The target was a SLAP domain-containing protein from Bacilli, possibly a single domain of the full protein. Its site combined a helical stretch, a group of strands bearing aromatic and aliphatic side chains, and the neighbouring loops.

Target sequence: MQKLQYESSWDKTLSNKDRKIIEGIFLETSLLNQNRIQFTSLWQAMNHKGELLVTVLVHNFSHQDCSFMNKKLRYMENNEIIAEHTFTLPSLIVQPETSMPWTFIFPVEVLKCHGSLENGRLECLDAM

Starting sequence of the 63-residue minibinder: YTEEEIRALFQKYSDELEAKLDKISEALGPGNDDGLQMVRAPFHILQRELDYEMEDMLEEAAQ

This is the structural model for those sequences.
């Protein structure tokens, strides 16, 4: 059975309002069962430095730990590529049969065009 | 408080939060992608909490 888990700093900082949003989206997607990592969009934003913040549920439907070692991720809007970046996050581990929210921060220099922050989705380009 | 005063107050809080994050990012150094992502991701959540608090105050002021 798929579980919802929070990274420890998220568990300390999430508002009740955001917890309810994440829980609701998790319940809508928790029945999707595939043998690979999937992302479900939660929200997107730009910060004061012009960086793109893409917040998703990271779904690990497999029976093995999922880590982000040299993982190339792509953020798209309406089939337009907005940003691509290779993430190496050894501290980010998603346990088997577990979904966890995370924000992937795309540096300004990897933004390929101006995004609307609507209809965005995150894809993993590398093999799991 | 007026809408303008409320928005100015929360802009001040947001600026202070961002300034603190910038100091932490400088201490971690450029090119430390893992450290920057692991520290900076939860700060975005704090910014969302500030927005919620501002929305509550704006709603009260409109009454």
């Amino acid at each position: 059975m798929q579980k919802l888990q929070y990274e420890s700093s998220w568990d300390k900082t999430l508002s009740n309002k955001d917890r309810k949003i994440i829980e609701g989206i998790f319940l809508e997607t928790s029945l999707l069962n595939q043998n690979r990592i999937q992302f479900t969009s939660l929200w997107q934003a730009m910060n004061h430095k012009g960086e793109l913040l893409v917040t998703v549920l990271v779904h690990n439907f497999s029976h093995q730990d999922c880590s982000f070692m040299n993982k190339k991720l792509r953020y798209m809007e309406n089939n337009e590529i907005i940003a691509e970046h290779t993430f190496t996050l050894p501290s980010l581990i998603v346990q088997p049969e577990t979904s966890m929210p995370w924000t992937f921060i795309f540096p300004v220099e990897v933004l390929k065009c101006h995004g609307s922050l609507e209809n965005g989705r995150l894809e993993c380009l590398d093999a799991m | 408080y007026t809408e303008e005063e409320i928005r100015a107050l929360f802009q001040k809080y947001s600026d202070e939060l961002e300034a603190k994050l910038d100091k932490i990012s400088e201490a971690l150094g450029p090119g430390n992608d893992d450290g920057l992502q692991m520290v900076r991701a939860p700060f975005h959540i704090l910014q969302r909490e500030l927005d919620y608090e501002m929305e509550d105050m704006l709603e009260e002021a409109a009454q």

The binder's second helix lay along the site, while its first helix met the target loop carrying H48 and K49. All structures and binding outcomes described here came from computational prediction, not measurement. Each trial made one or two swaps in the parent sequence, meaning the best design up to that point, and was compared with it.

## Trial 1: D22L and D34K

D22L and D34K were tested together, and predicted affinity worsened. Binder D22 had formed a hydrogen bond to target H48 and a salt bridge with K49, while binder D34 had rested against target L89 and P90 and hydrogen-bonded to S91. The variant could not be placed reliably on the target. Losing these polar interactions was a plausible cause, but neither swap could be blamed individually, and both were discarded.

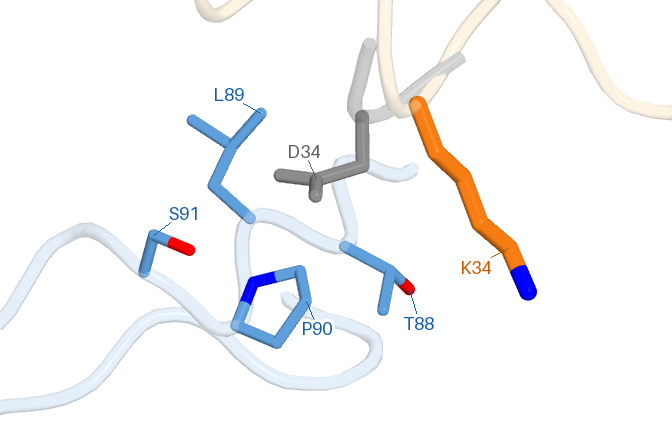
D34K beside target T88, L89, P90 and S91, with the old side chain in gray, the new one in orange and target residues in blue. Only one of the repeated predictions is pictured each time, with dashes for its possible hydrogen bonds; some don't hold up in repeat predictions, and the text doesn't count them.

## Trial 2: Y52F

What Y52F did, in essence, was leave predicted binding as it was. Binder Y52 had lain against target K17 and D18 and hydrogen-bonded to D18. Phenylalanine lost that bond but kept both neighbours and also touched target S15, suggesting that the hydroxyl was dispensable. The parent sequence was retained.

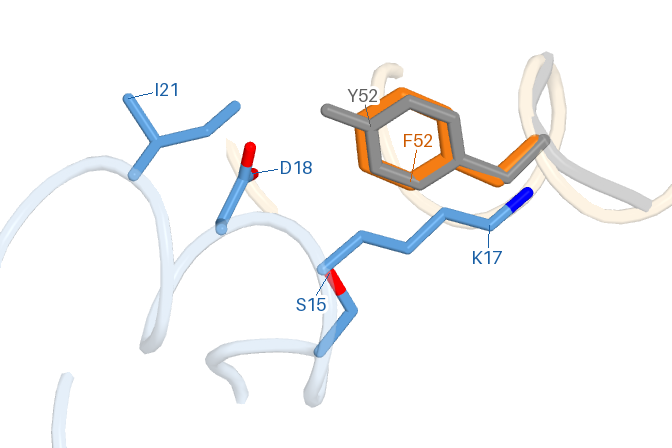
Y52F with target S15, K17, D18 and I21.

## Trial 3: R48E

Introduced into this binder, R48E was a setback for predicted binding. Binder R48 had leaned on target W43 and formed a salt bridge with D18. No dependable arrangement emerged for the variant, but reversing the charge probably replaced attraction to target D18 with repulsion. Arginine was kept.

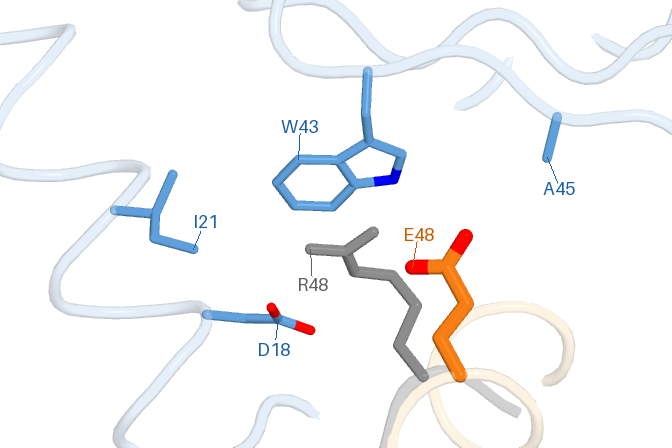
R48E with target D18, I21, W43 and A45.

## Trial 4: A41S and R48F

The predicted effect of A41S with R48F was that binding became far weaker. Binder A41 had sat against target W102 and T103, and binder R48 had paired with target D18, a salt bridge that phenylalanine cannot form. The variant's placement was uncertain, and the trial could not divide the loss between the swaps. Neither was carried forward.

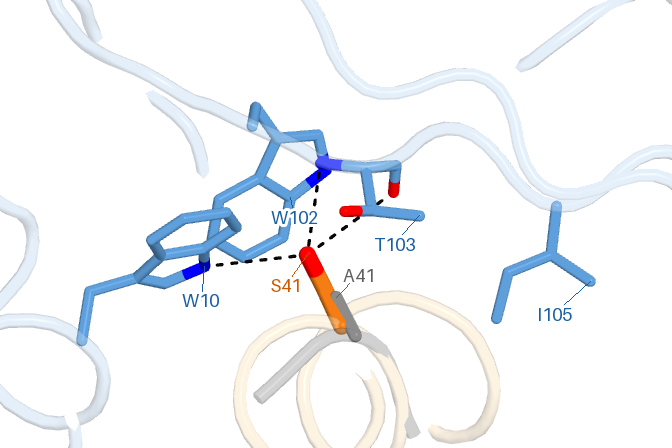
A41S with target W10, W102, T103 and I105.

## Trial 5: I45L and Y52H

Once I45L and Y52H were in place, the binder was predicted to bind much as before. Leucine preserved the contacts of binder I45 with target W10 and L14 and added T13. Histidine, like tyrosine, touched target K17 and hydrogen-bonded to D18. Binder D56 also gained a salt bridge with target K17, but there was no clear net benefit and the parent sequence stood.

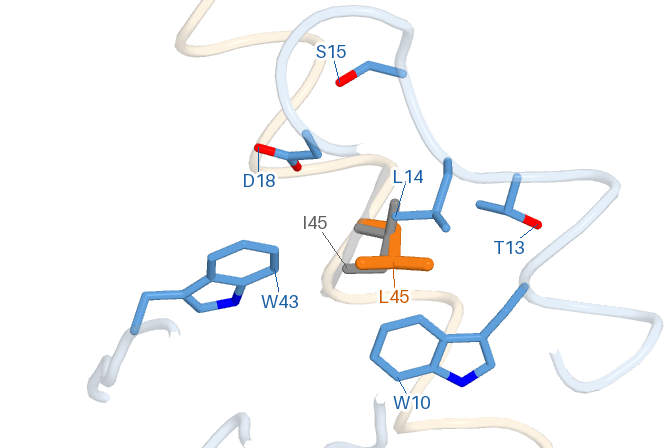
I45L among target W10, T13, L14, S15, D18 and W43.

## Trial 6: D33E

D33E was tested, and predicted affinity improved. Binder D33 had only grazed the target segment from H85 to L89. Glutamate hydrogen-bonded to target H85 and the backbone of T88 and settled against L89, while binder D34 gained packing against target S91. The extra methylene probably brought the carboxylate within reach of partners too distant for aspartate. D33E entered the parent sequence.

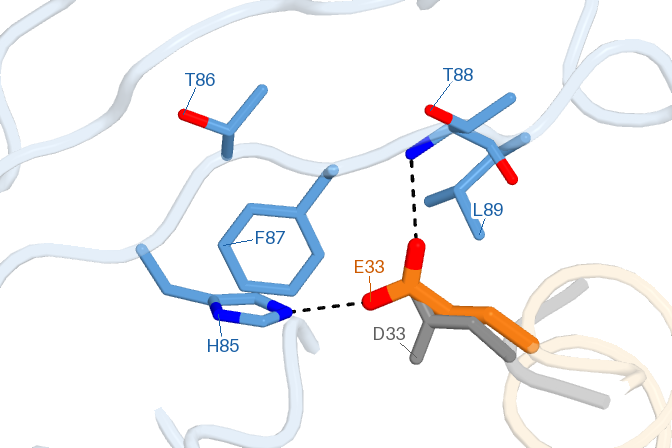
D33E alongside the target segment from H85 to L89.

## Trial 7: A41L and D56E

What A41L and D56E did together was sharply reduce predicted binding. Binder A41 had touched target W102, and leucine reached W10 and T103 as well. However, binder M38, P42 and L46 lost contact with target E7, S9 and T13, respectively. Neither acid at binder position 56 engaged the target steadily. The branched leucine may have displaced the helix, although its effect was not isolated. Both swaps were dropped.

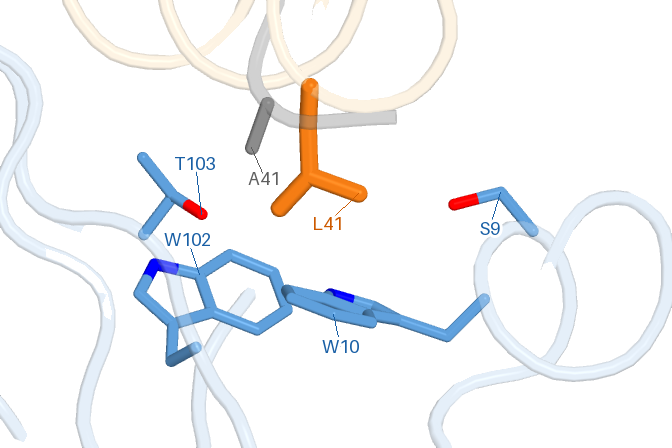
A41L with target S9, W10, W102 and T103.

## Trial 8: E18S

Introduced into the binder's first helix, E18S was a neutral change for predicted binding. Serine touched target H48 as glutamate had, which suggested that this contact required neither a long side chain nor a negative charge. The swap was not retained.

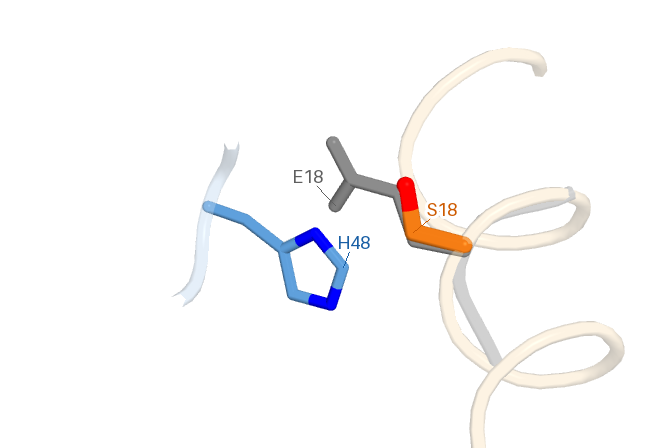
E18S next to target H48.

## Trial 9: D34I

The expected effect of D34I was that binding became much weaker. Binder D34 had fitted against target L89, P90 and S91, hydrogen-bonding to both the side chain and the backbone of S91. Isoleucine touched only P90. In addition, binder E33 lost its hold on target T88 and L89, and binder Q37 lost contact with target F87. Aspartate therefore appeared to anchor this end of the helix through bonds that a hydrocarbon side chain cannot make, and it remained in the parent sequence.

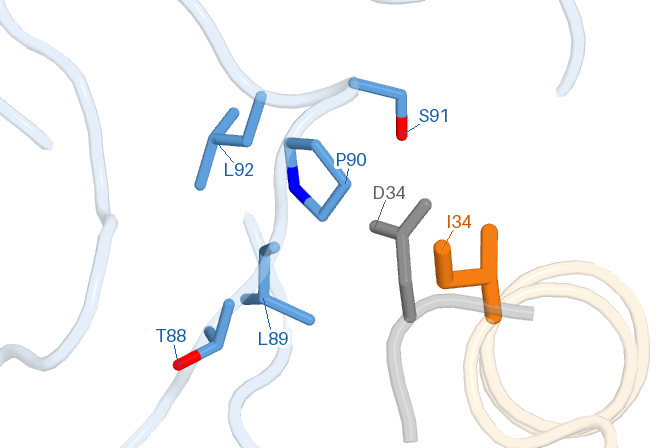
D34I alongside the target segment from T88 to L92.

## Trial 10: E18S and Y52W

Once E18S and Y52W were made, the modelled binder held the target about as tightly as before. Serine again maintained the contact with target H48. Tryptophan gave up tyrosine's packing against target S15 and D18, but still touched K17 and hydrogen-bonded to D18. Binder position 52 thus seemed to tolerate various aromatic rings. The parent sequence was unchanged.

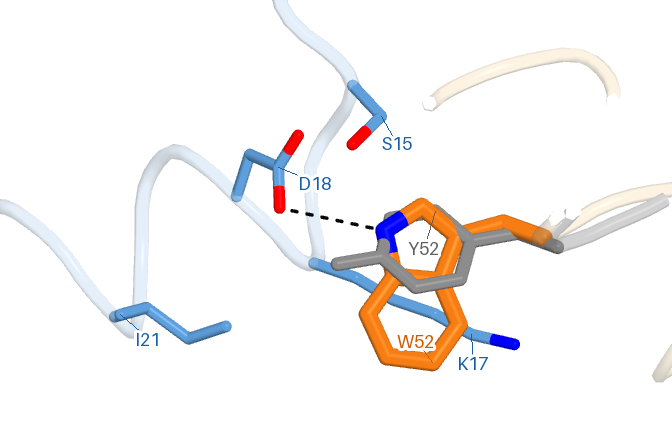
Y52W with target S15, K17, D18 and I21.

## Trial 11: R48F

R48F was tested alone, and predicted affinity worsened greatly. Phenylalanine lay against target W43 and A45, but arginine's salt bridge with D18 was gone. Binder H44 also lost its hydrogen bond to target W43, and new contacts, including a hydrogen bond from binder E49 to target S15, did not compensate. Together with R48E, this suggested a need for positive charge opposite target D18. The swap was rejected, and it could by itself have accounted for the loss in trial 4.

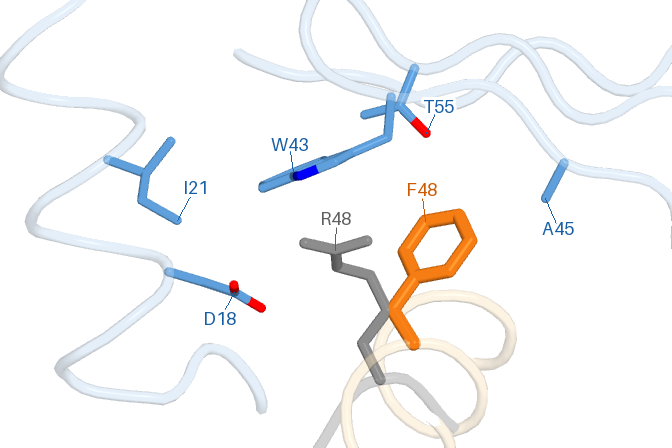
R48F with target D18, I21, W43, A45 and T55.

## Trial 12: A41Q

What A41Q did was strengthen predicted binding. Where alanine had touched only target W102, glutamine fitted against W10, W102 and T103 and hydrogen-bonded to W10 and the backbone of T103. Binder H44 gained contact with target T103 but lost its bond to W43, and binder M38 and L46 parted from target E7 and T13. Leucine had reached the same residues as glutamine in trial 7, so the benefit probably came from the amide's hydrogen bonds more than from bulk. A41Q was carried forward.

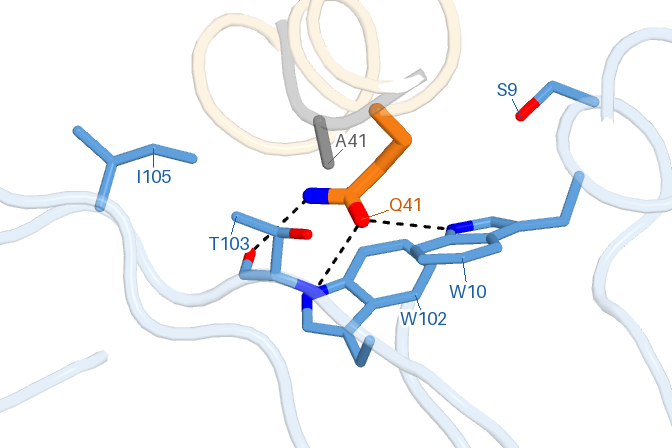
A41Q with target S9, W10, W102, T103 and I105.

## Trial 13: E18N

Introduced into this parent sequence, E18N was an improvement for predicted binding. In this background, glutamate and asparagine both touched and hydrogen-bonded to target H48, so the local contacts did not explain the gain. It may have been indirect, since binder D22 gained packing against target H48 and binder H44 recovered its bond to target W43. E18N was kept.

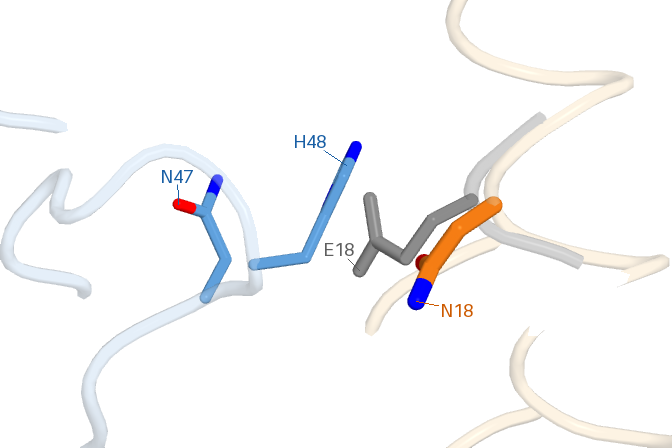
E18N next to target N47 and H48.

## Trial 14: E49Q

The computed effect of E49Q was that binding became neither clearly stronger nor weaker. Binder E49 had only brushed target T13, and glutamine made similarly marginal contact with S15. Charge probably mattered little at this peripheral position, and the swap was set aside.

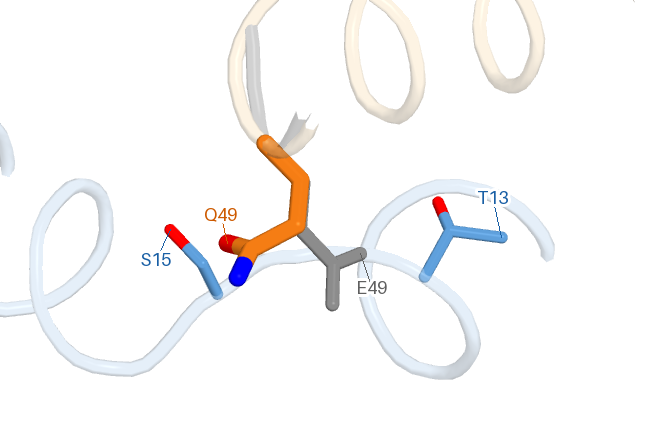
E49Q with target T13 and S15.

## Trial 15: Q37L

Once Q37L was in place, the binder was predicted to bind far more loosely. Binder Q37 had nestled among target F87, L89 and I105 and hydrogen-bonded to the backbone of I105. Leucine lost that bond and the F87 contact. New interactions of binder P42 with target T13 and binder H44 with target T55 did not make up the difference. Despite its hydrophobic surroundings, this position apparently needed a polar group to meet the strand's backbone. Glutamine stayed.

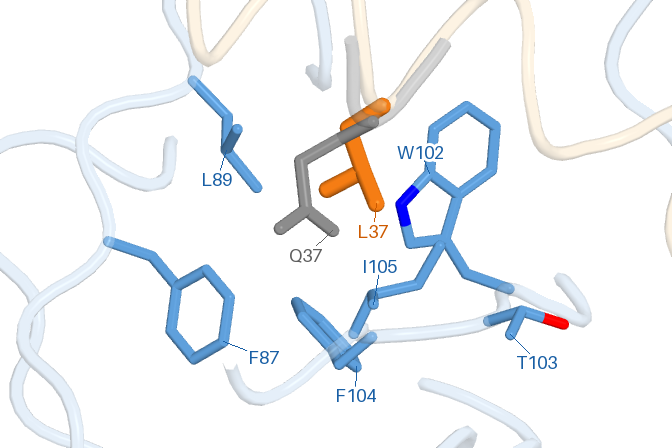
Q37L with target F87, L89 and the strand from W102 to I105.

## Trial 16: R40G and I45L

R40G and I45L were tested together, and predicted affinity improved. Binder R40 had formed a salt bridge with target E51 and rested on I105, whereas glycine only skimmed I105. At binder position 45, both side chains touched target W10, T13 and L14. Binder P42 and L46 gained contact with target T13, while binder D22 lost its salt bridge with target K49.

In the starting design, binder R40 had lain near the like-charged target K49, so its removal may have eased repulsion or let the helix settle. I45L had been part of a neutral pair in trial 5, but neither swap was tested alone, and the gain could be assigned only to the combination. Both were kept.

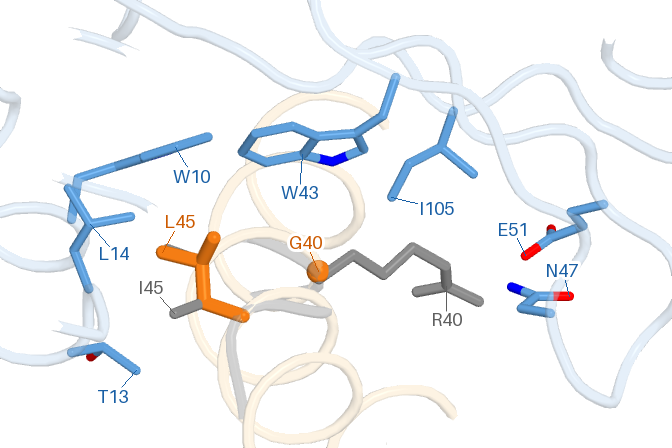
I45L and R40G with target W10, T13, L14, W43, N47, E51 and I105.

## Final design and preferences of the target

The best design carried E18N, D33E, R40G, A41Q and I45L. It was predicted to bind far better than the starting design, and its interface was modelled with confidence.

Final sequence: YTEEEIRALFQKYSDELNAKLDKISEALGPGNEDGLQMVGQPFHLLQRELDYEMEDMLEEAAQ

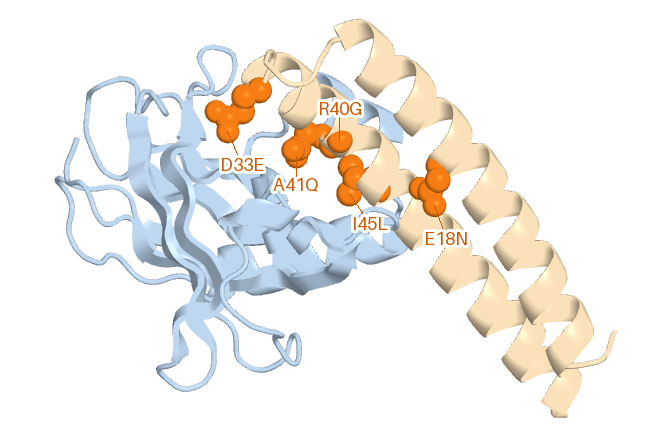
The whole final complex, with the target in pale blue, the binder in pale orange and side chains that differ from the start as orange spheres.

The predictions favored a helix whose polar side chains reached specific partners, often on the target's backbone. These were glutamate at binder position 33 for target H85 and T88, aspartate at 34 for target S91, glutamine at 37 for target I105, glutamine at 41 for target W10 and T103, and arginine at 48 for target D18. Around them, binder M38, P42, L45 and L46 supplied nonpolar contact, binder H44 bonded to target W43, and binder N18 and D22 engaged target H48.

Binder position 52 accepted each aromatic residue tried, position 49 tolerated loss of its charge, and arginine at 40 was dispensable alongside I45L. The predictions disfavored removing the positive charge at 48 or placing aliphatic side chains at 34, 37 and probably 41. Even where the target's side chains were hydrophobic, the favored binder residues combined a close fit with hydrogen bonds to the backbone beside them.